# Designing a minibinder against a Mesoaciditogaceae cysteine hydrolase

The target is a cysteine hydrolase from Mesoaciditogaceae, possibly a single domain of it.

Target sequence: MVNEMLSLLIVVDMQNDFVTKGGALYFESAERVKPVVKDIVSDRMSKAFDLIFTKDWHKPDDLEFNLFPPHCIEGSYGSELFDDLKAMVNDFAGAKFVFKRRFSAFYGTDFDRILQNLSPKTVEICGVDTNICVMYTVEELRNRDYDVIVYEDGTGSYDDGLHSFAISQMRDVLGCKIKRWR

Starting binder: SRPKELVLAALRAFEESGGDPEIMRAILRAPSRSKKLYEAFREILRELEAGGDPQLFELIAAYYESQR

This is the structural model for those sequences.
Amino acid sequence: MVNEMLSLLIVVDMQNDFVTKGGALYFESAERVKPVVKDIVSDRMSKAFDLIFTKDWHKPDDLEFNLFPPHCIEGSYGSELFDDLKAMVNDFAGAKFVFKRRFSAFYGTDFDRILQNLSPKTVEICGVDTNICVMYTVEELRNRDYDVIVYEDGTGSYDDGLHSFAISQMRDVLGCKIKRWR
Amino acid sequence: SRPKELVLAALRAFEESGGDPEIMRAILRAPSRSKKLYEAFREILRELEAGGDPQLFELIAAYYESQR
Repeated sequence: MVNEMLSLLIVVDMQNDFVTKGGALYFESAERVKPVVKDIVSDRMSKAFDLIFTKDWHKPDDLEFNLFPPHCIEGSYGSELFDDLKAMVNDFAGAKFVFKRRFSAFYGTDFDRILQNLSPKTVEICGVDTNICVMYTVEELRNRDYDVIVYEDGTGSYDDGLHSFAISQMRDVLGCKIKRWR
Repeated sequence: SRPKELVLAALRAFEESGGDPEIMRAILRAPSRSKKLYEAFREILRELEAGGDPQLFELIAAYYESQR
């Protein structure tokens, strides 16, 4: 029997600037991802799972903005989880937040320490973008030998080809299990 | 600790009931709103999984399976 009760769910960067119309890096396929992420989060909350939400979190003068438009500025609406998700998790005691300034949730954050303390049997992941923050975070999870499940219909990217490529890399090179929630 | 004692007592009531799902739903509501109770519940689950109480662990697992 799968030891589901000791799994951790990671939700990557489900923030307004990425997934809400009008966001600086919004992409249309995010509209198909948001309902799936809500379903996953709702289920794991009802079971008192550990949940970690990563949030892109930049100062206005971040050097990353030489490569990308300004986005997820600390304290801005763009940096908040999309409205339905924010409302859903607002009072959940099992929610932890990792504020990151780069692509991997590990770089310059407490994420590694949090994972070591939680000692999850399996790490589940969803969020955006599949080929960027999701894939780079998964790579570092796999470097640490965590078993990883990626919910492919709970991930998305601005480019469907890059999404598919990232899924195949996580499956075939990084050794993740790829599942669909729905 | 007191949060851990409270959660374990609630889980013993669940066990005594033969795994009544309404009792587990009530147990899960308190941890959702209290960080101390949440952490106690997760700590107990880890201890049960490590062989602390196989019968209680299996009843909890059956509840989670039933909620799929």

Every structure and every rise, fall or tie described here is a computational estimate rather than a measurement.

## Trial 1: E49D

With E49D in the binder's third helix, the design ranks higher than the starting sequence. Like glutamate, aspartate touches target L6 and forms a salt bridge with target K121. The contacts don't explain the gain, though a shorter acid may give up less flexibility to make the same pairing. This variant becomes the parent sequence.

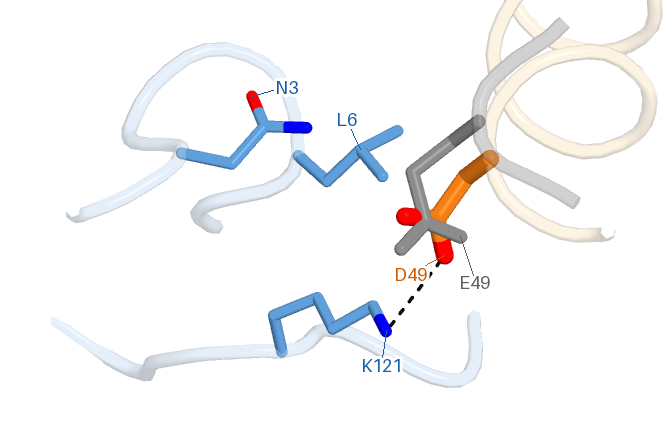
Binder E49D near target L6 and K121, with the old side chain gray, the new one orange and target residues blue. Throughout, dashed lines are the polar contacts of just the one model drawn; the text counts only contacts that most of the models share.

## Trial 2: L45W/F57S

L45W/F57S ranks lower than the parent sequence. In helix 3, tryptophan reaches target V2 and M5, where leucine only grazed M5 and L6. In helix 4, serine gives up phenylalanine's contact with target M5. Binder Y38, F41 and R42 also lose contacts with target A48, so moving the bulk may shift the binder.

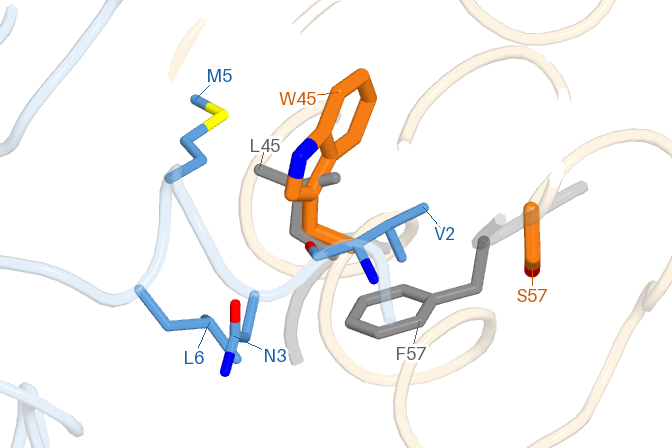
L45W/F57S beside target V2, M5 and L6.

## Trial 3: R42N/F57Y

The pair R42N/F57Y ranks far lower, and no reliable complex is predicted. In the parent sequence, R42 on helix 3 hydrogen-bonds to the backbone of target M5 and A48 and pairs with target D50, while F57 rests against target M5. Short, neutral asparagine is unlikely to do arginine's job, but the tyrosine could also contribute.

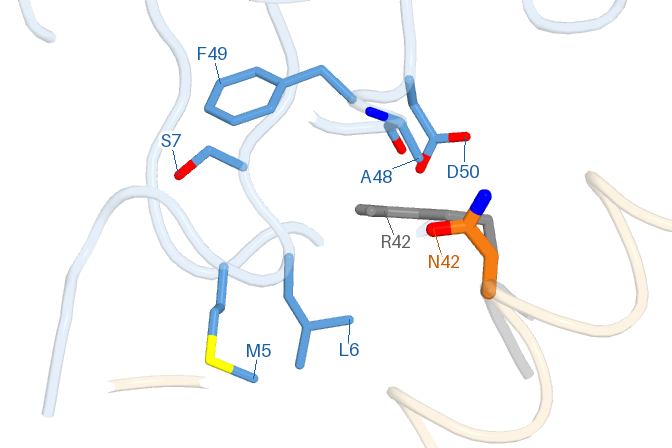
R42N with target M5, A48 and D50.

## Trial 4: Y38T/A61T

Y38T/A61T also ranks far lower, with the binder's placement uncertain. Y38, on helix 3, had nestled among target A48, F49, D50, A93 and G94, hydrogen-bonding to F49 and D50. A61, on helix 4, only brushed target M5. Threonine is probably too small to replace the ring, although neither replacement is tested alone.

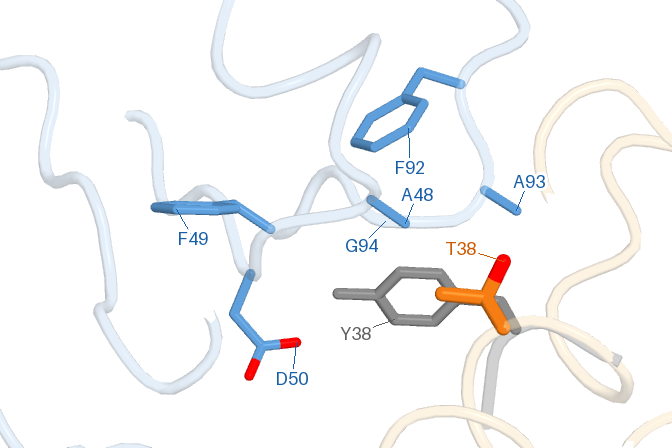
Y38T, laid onto the earlier design's pose, near target A48, F49, D50 and A93.

## Trial 5: F41L/R68T

Combining F41L with R68T gives a design that ranks far lower and has no trustworthy docked structure. It removes both a helix 3 ring that lay against target A48 and the C-terminal arginine that paired with target E4. Either loss could matter.

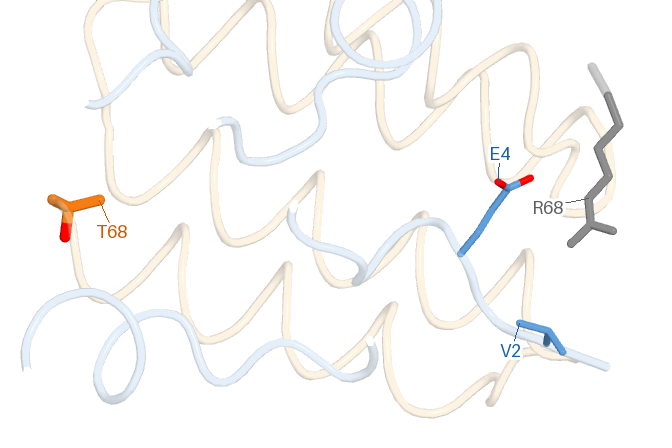
R68T, laid onto the earlier design's pose, near target V2 and E4.

## Trial 6: P31V/F41Y

P31V/F41Y ranks far higher than the parent sequence. Tyrosine keeps phenylalanine's contact with target A48. In helix 2, proline grazed target A93, and valine grazes both A48 and A93. New hydrogen bonds run from binder K35 to the backbone of target A93, and from binder Y38 to that of target A48.

Removing proline may let the helix settle more comfortably, or the added hydroxyl may help, so the credit stays with the pair. Both replacements are carried forward.

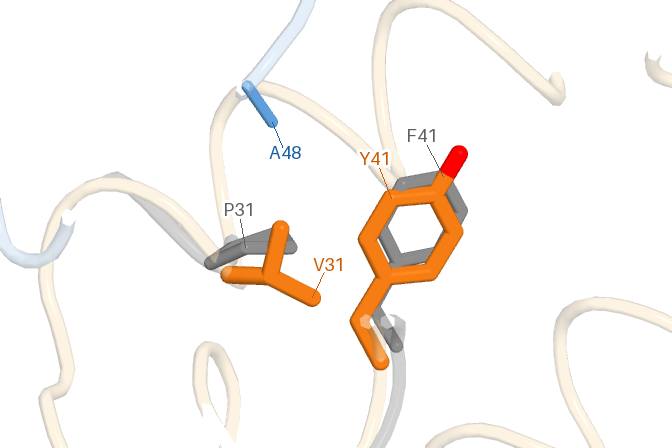
F41Y and P31V with target A48.

## Trial 7: Y38H/I60V

The design ranks higher again with Y38H/I60V. Histidine keeps the hydrogen bonds to the backbone of target A48 and F49, but not those to D50. Valine in helix 4 loosens the contact with target M5, and binder K35 loses its bond to target A93.

In exchange, binder L28 reaches target A48, while binder R42 gains contact with target F49 and a hydrogen bond to the backbone of target S7. The smaller side chains may let their neighbors sit closer. Both join the parent sequence.

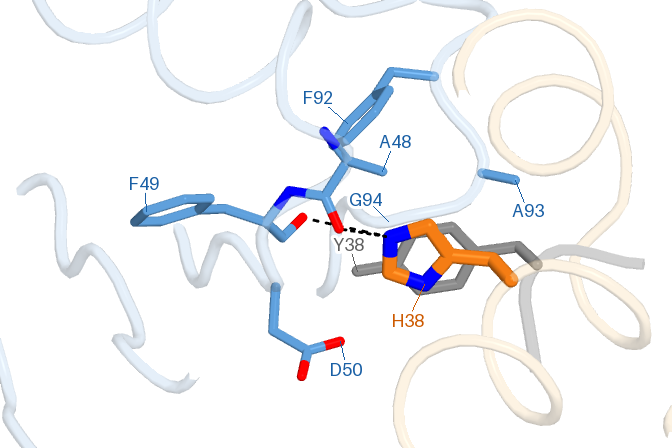
Y38H among target A48, F49, D50, A93 and G94.

## Trial 8: H38K/F57L

H38K/F57L ranks far lower. Lysine still bonds to the backbone of target F49, but trades histidine's other contacts for target F92. Leucine touches target V2 instead of M5, and binder R46 loses its hydrogen bond to the backbone of target L118. A flexible chain at position 38 may fill the site less well than a flat ring.

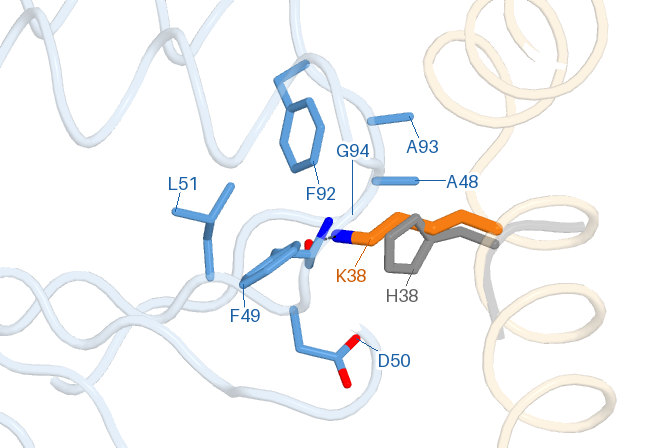
H38K near target A48, F49, D50 and F92.

## Trial 9: L28V/R68G

With L28V/R68G, the design ranks lower. Valine in helix 2 still touches target K47 and A48, but glycine cannot keep the salt bridge to target E4. Hydrogen bonds from binder R42 to target A48 and from binder Q67 to target K47 also disappear. The missing arginine is a plausible cause, though it is not isolated.

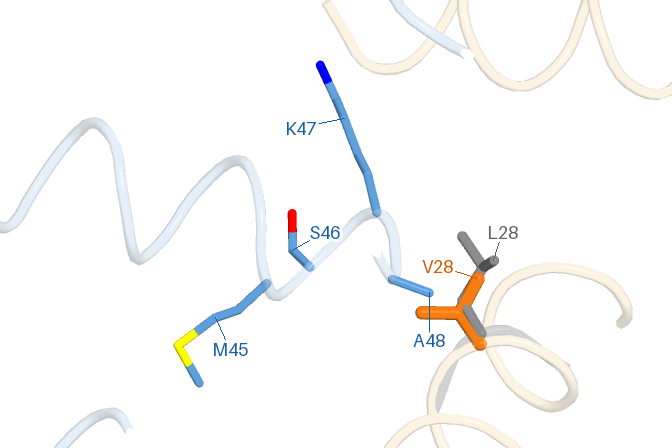
L28V beside target K47 and A48.

## Trial 10: H38R/Y64L

H38R/Y64L ranks far lower than the parent sequence. Arginine gains a salt bridge with target D50, but loses histidine's hydrogen bonds to the target backbone and brings positive charge near target K96. Leucine in helix 4 stays against target M5 and K47, and binder R42 loses contacts with target A48 and F49. The new charge pair apparently cannot make up for the rest.

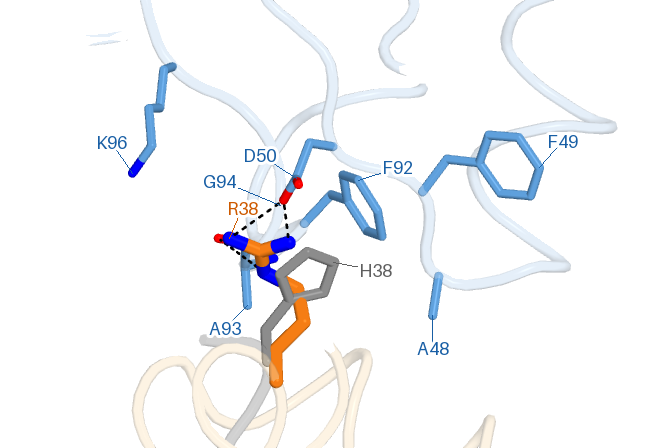
H38R near target D50, A93, G94 and K96.

## Trial 11: R46L

On its own, R46L ranks far lower. Leucine in helix 3 touches target L6 but cannot supply arginine's hydrogen bond to the backbone of target L118. Binder H38, Y41 and R42 lose contacts with target F49, A48 and M5, respectively. This suggests that R46 helps position the whole helix.

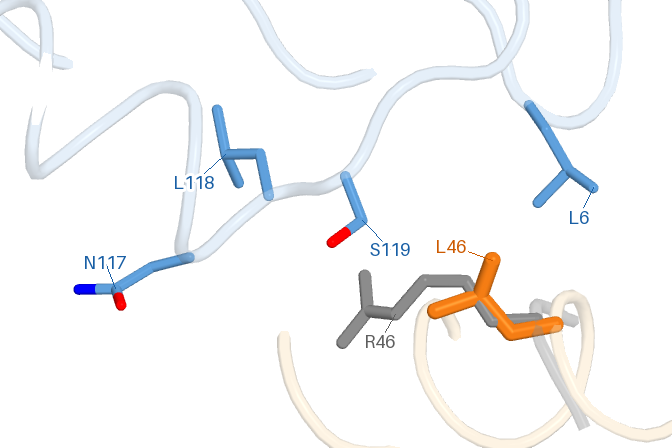
R46L near target L6 and L118.

## Trial 12: L45M/R46Q

L45M/R46Q ranks lower. Methionine retains leucine's contact with target M5, and glutamine preserves the bond to target L118. However, binder R42 loses its hydrogen bonds to the backbone of target M5, S7 and A48. Keeping the L118 bond is therefore not enough here: arginine's reach or charge may matter, or methionine may disturb the fit.

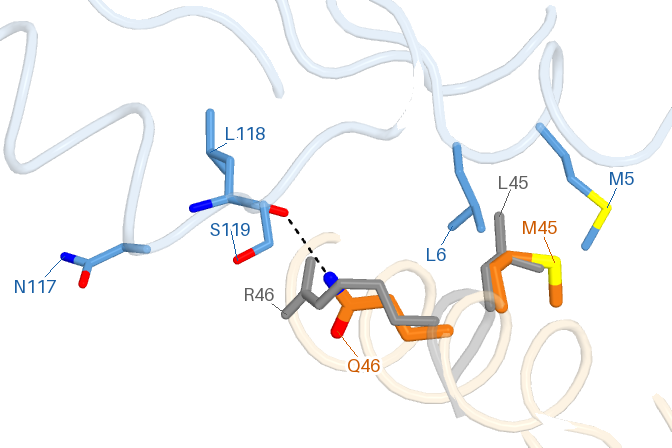
R46Q and L45M with target M5, L6 and L118.

## Trial 13: R33L/R46E

The result for R33L/R46E is a design that ranks lower. Position 33, in helix 2, only skims target A93 before and after. Glutamate loses the bond to target L118, as expected for a side chain that cannot donate to a backbone carbonyl. Binder L28 and R42 also lose some contact with target A48, F49 and D50.

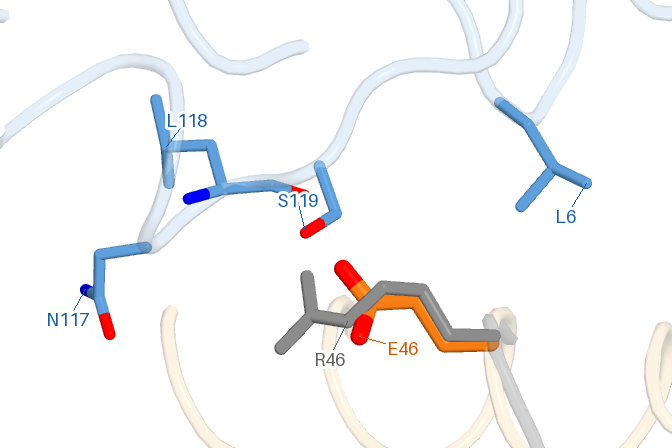
R46E beside target L6 and L118.

## Trial 14: H38Y/L48V

H38Y/L48V ranks lower. Tyrosine restores the hydrogen bonds to target D50, and binder K35 bonds to the backbone of target A93 and A95. Yet the contacts that binder L28 and R42 gained in trial 7 vanish. That hints that histidine suits its neighbors better. Binder position 48 makes no steady target contact either way, but valine could affect helix 3 itself.

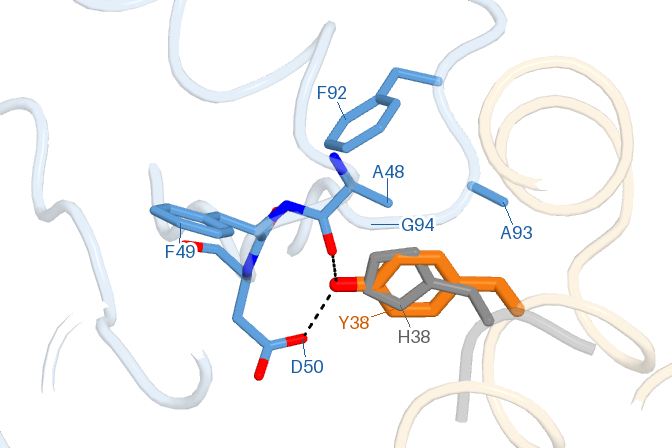
H38Y among target A48, F49, D50, A93 and G94.

## Trial 15: F57K

F57K ranks about level with the parent sequence, which is retained. Lysine touches target V2 rather than M5, and binder R42 loses contact with target F49. The ring at 57 seems dispensable here, so the accompanying replacements may explain the declines in trials 2, 3 and 8.

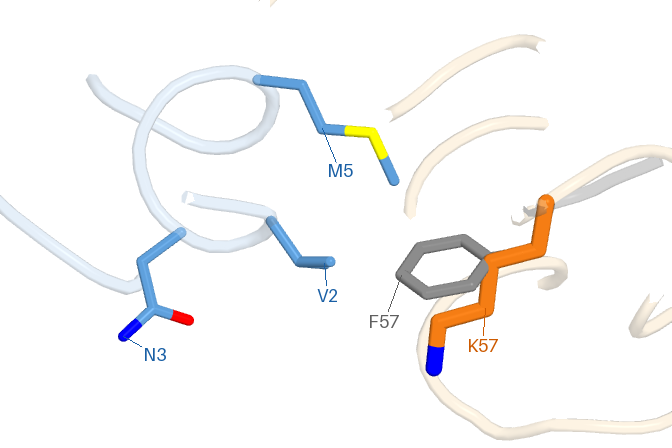
F57K near target V2 and M5.

## Trial 16: A61S

A61S leaves the ranking essentially unchanged. Alanine only brushed target M5, whereas serine hydrogen-bonds to target N3. A bond near the target's N-terminus may simply replace one to water. The replacement is not kept.

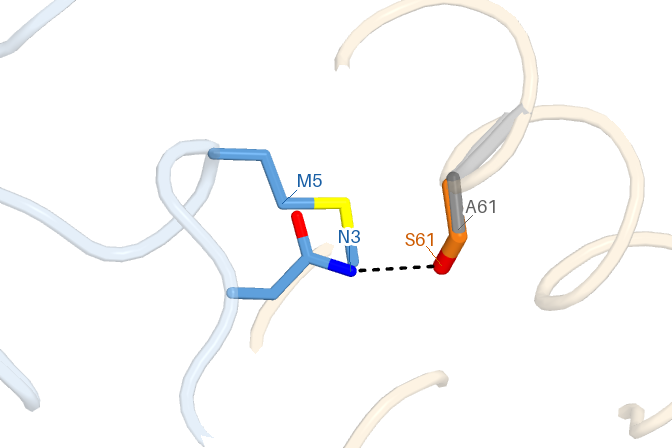
A61S beside target N3 and M5.

## Trial 17: L8V

With L8V, the design ranks about the same. Neither side chain at this helix 1 position makes steady contact with the target. Binder L45 loses its contact with target M5, at no evident cost, and the parent sequence stays.

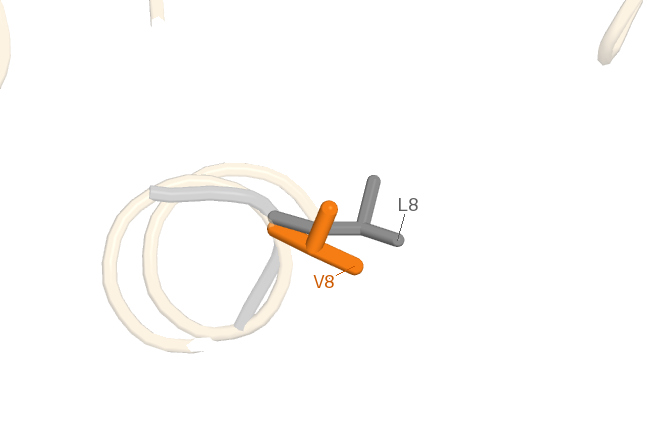
L8V, with no target residue close enough to be drawn.

## The resulting design and what the target wants

The best design is the one from trial 7, carrying P31V/Y38H/F41Y/E49D/I60V. It ranks far higher than the start, and its interface is predicted with confidence.

Final binder: SRPKELVLAALRAFEESGGDPEIMRAILRAVSRSKKLHEAYREILRELDAGGDPQLFELVAAYYESQR

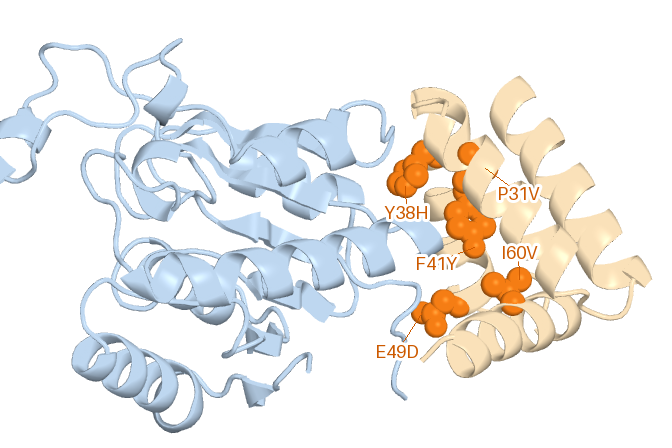
The final complex, with the target pale blue, the binder pale orange and side chains that differ from the start as orange spheres.

The predictions favor an interface centered on binder helix 3, with many hydrogen bonds to the target's backbone. Position 38 does best with a ring that can bond to target A48 and F49, with histidine tentatively ahead of tyrosine. R42 links target M5, S7, A48 and D50, while R46 reaches target L118. At binder position 49, aspartate is preferred to glutamate opposite target K121, and Y41 against target A48 does well together with V31.

Around this core, the favored design keeps binder L28 on target K47 and A48, L45 on target M5, Y64 on target M5 and K47, and R68 paired with target E4. Evidence for these comes only from paired replacements. Binder positions 8, 57 and 61 tolerate the single replacements tried.

The clearest thing to avoid is leucine at 46. Designs with threonine, lysine or arginine at 38, asparagine at 42 or leucine at 41 also rank far lower, though each carries another replacement. An added salt bridge or hydrogen bond is a poor guide by itself, so check that the surrounding contacts to the target's backbone survive.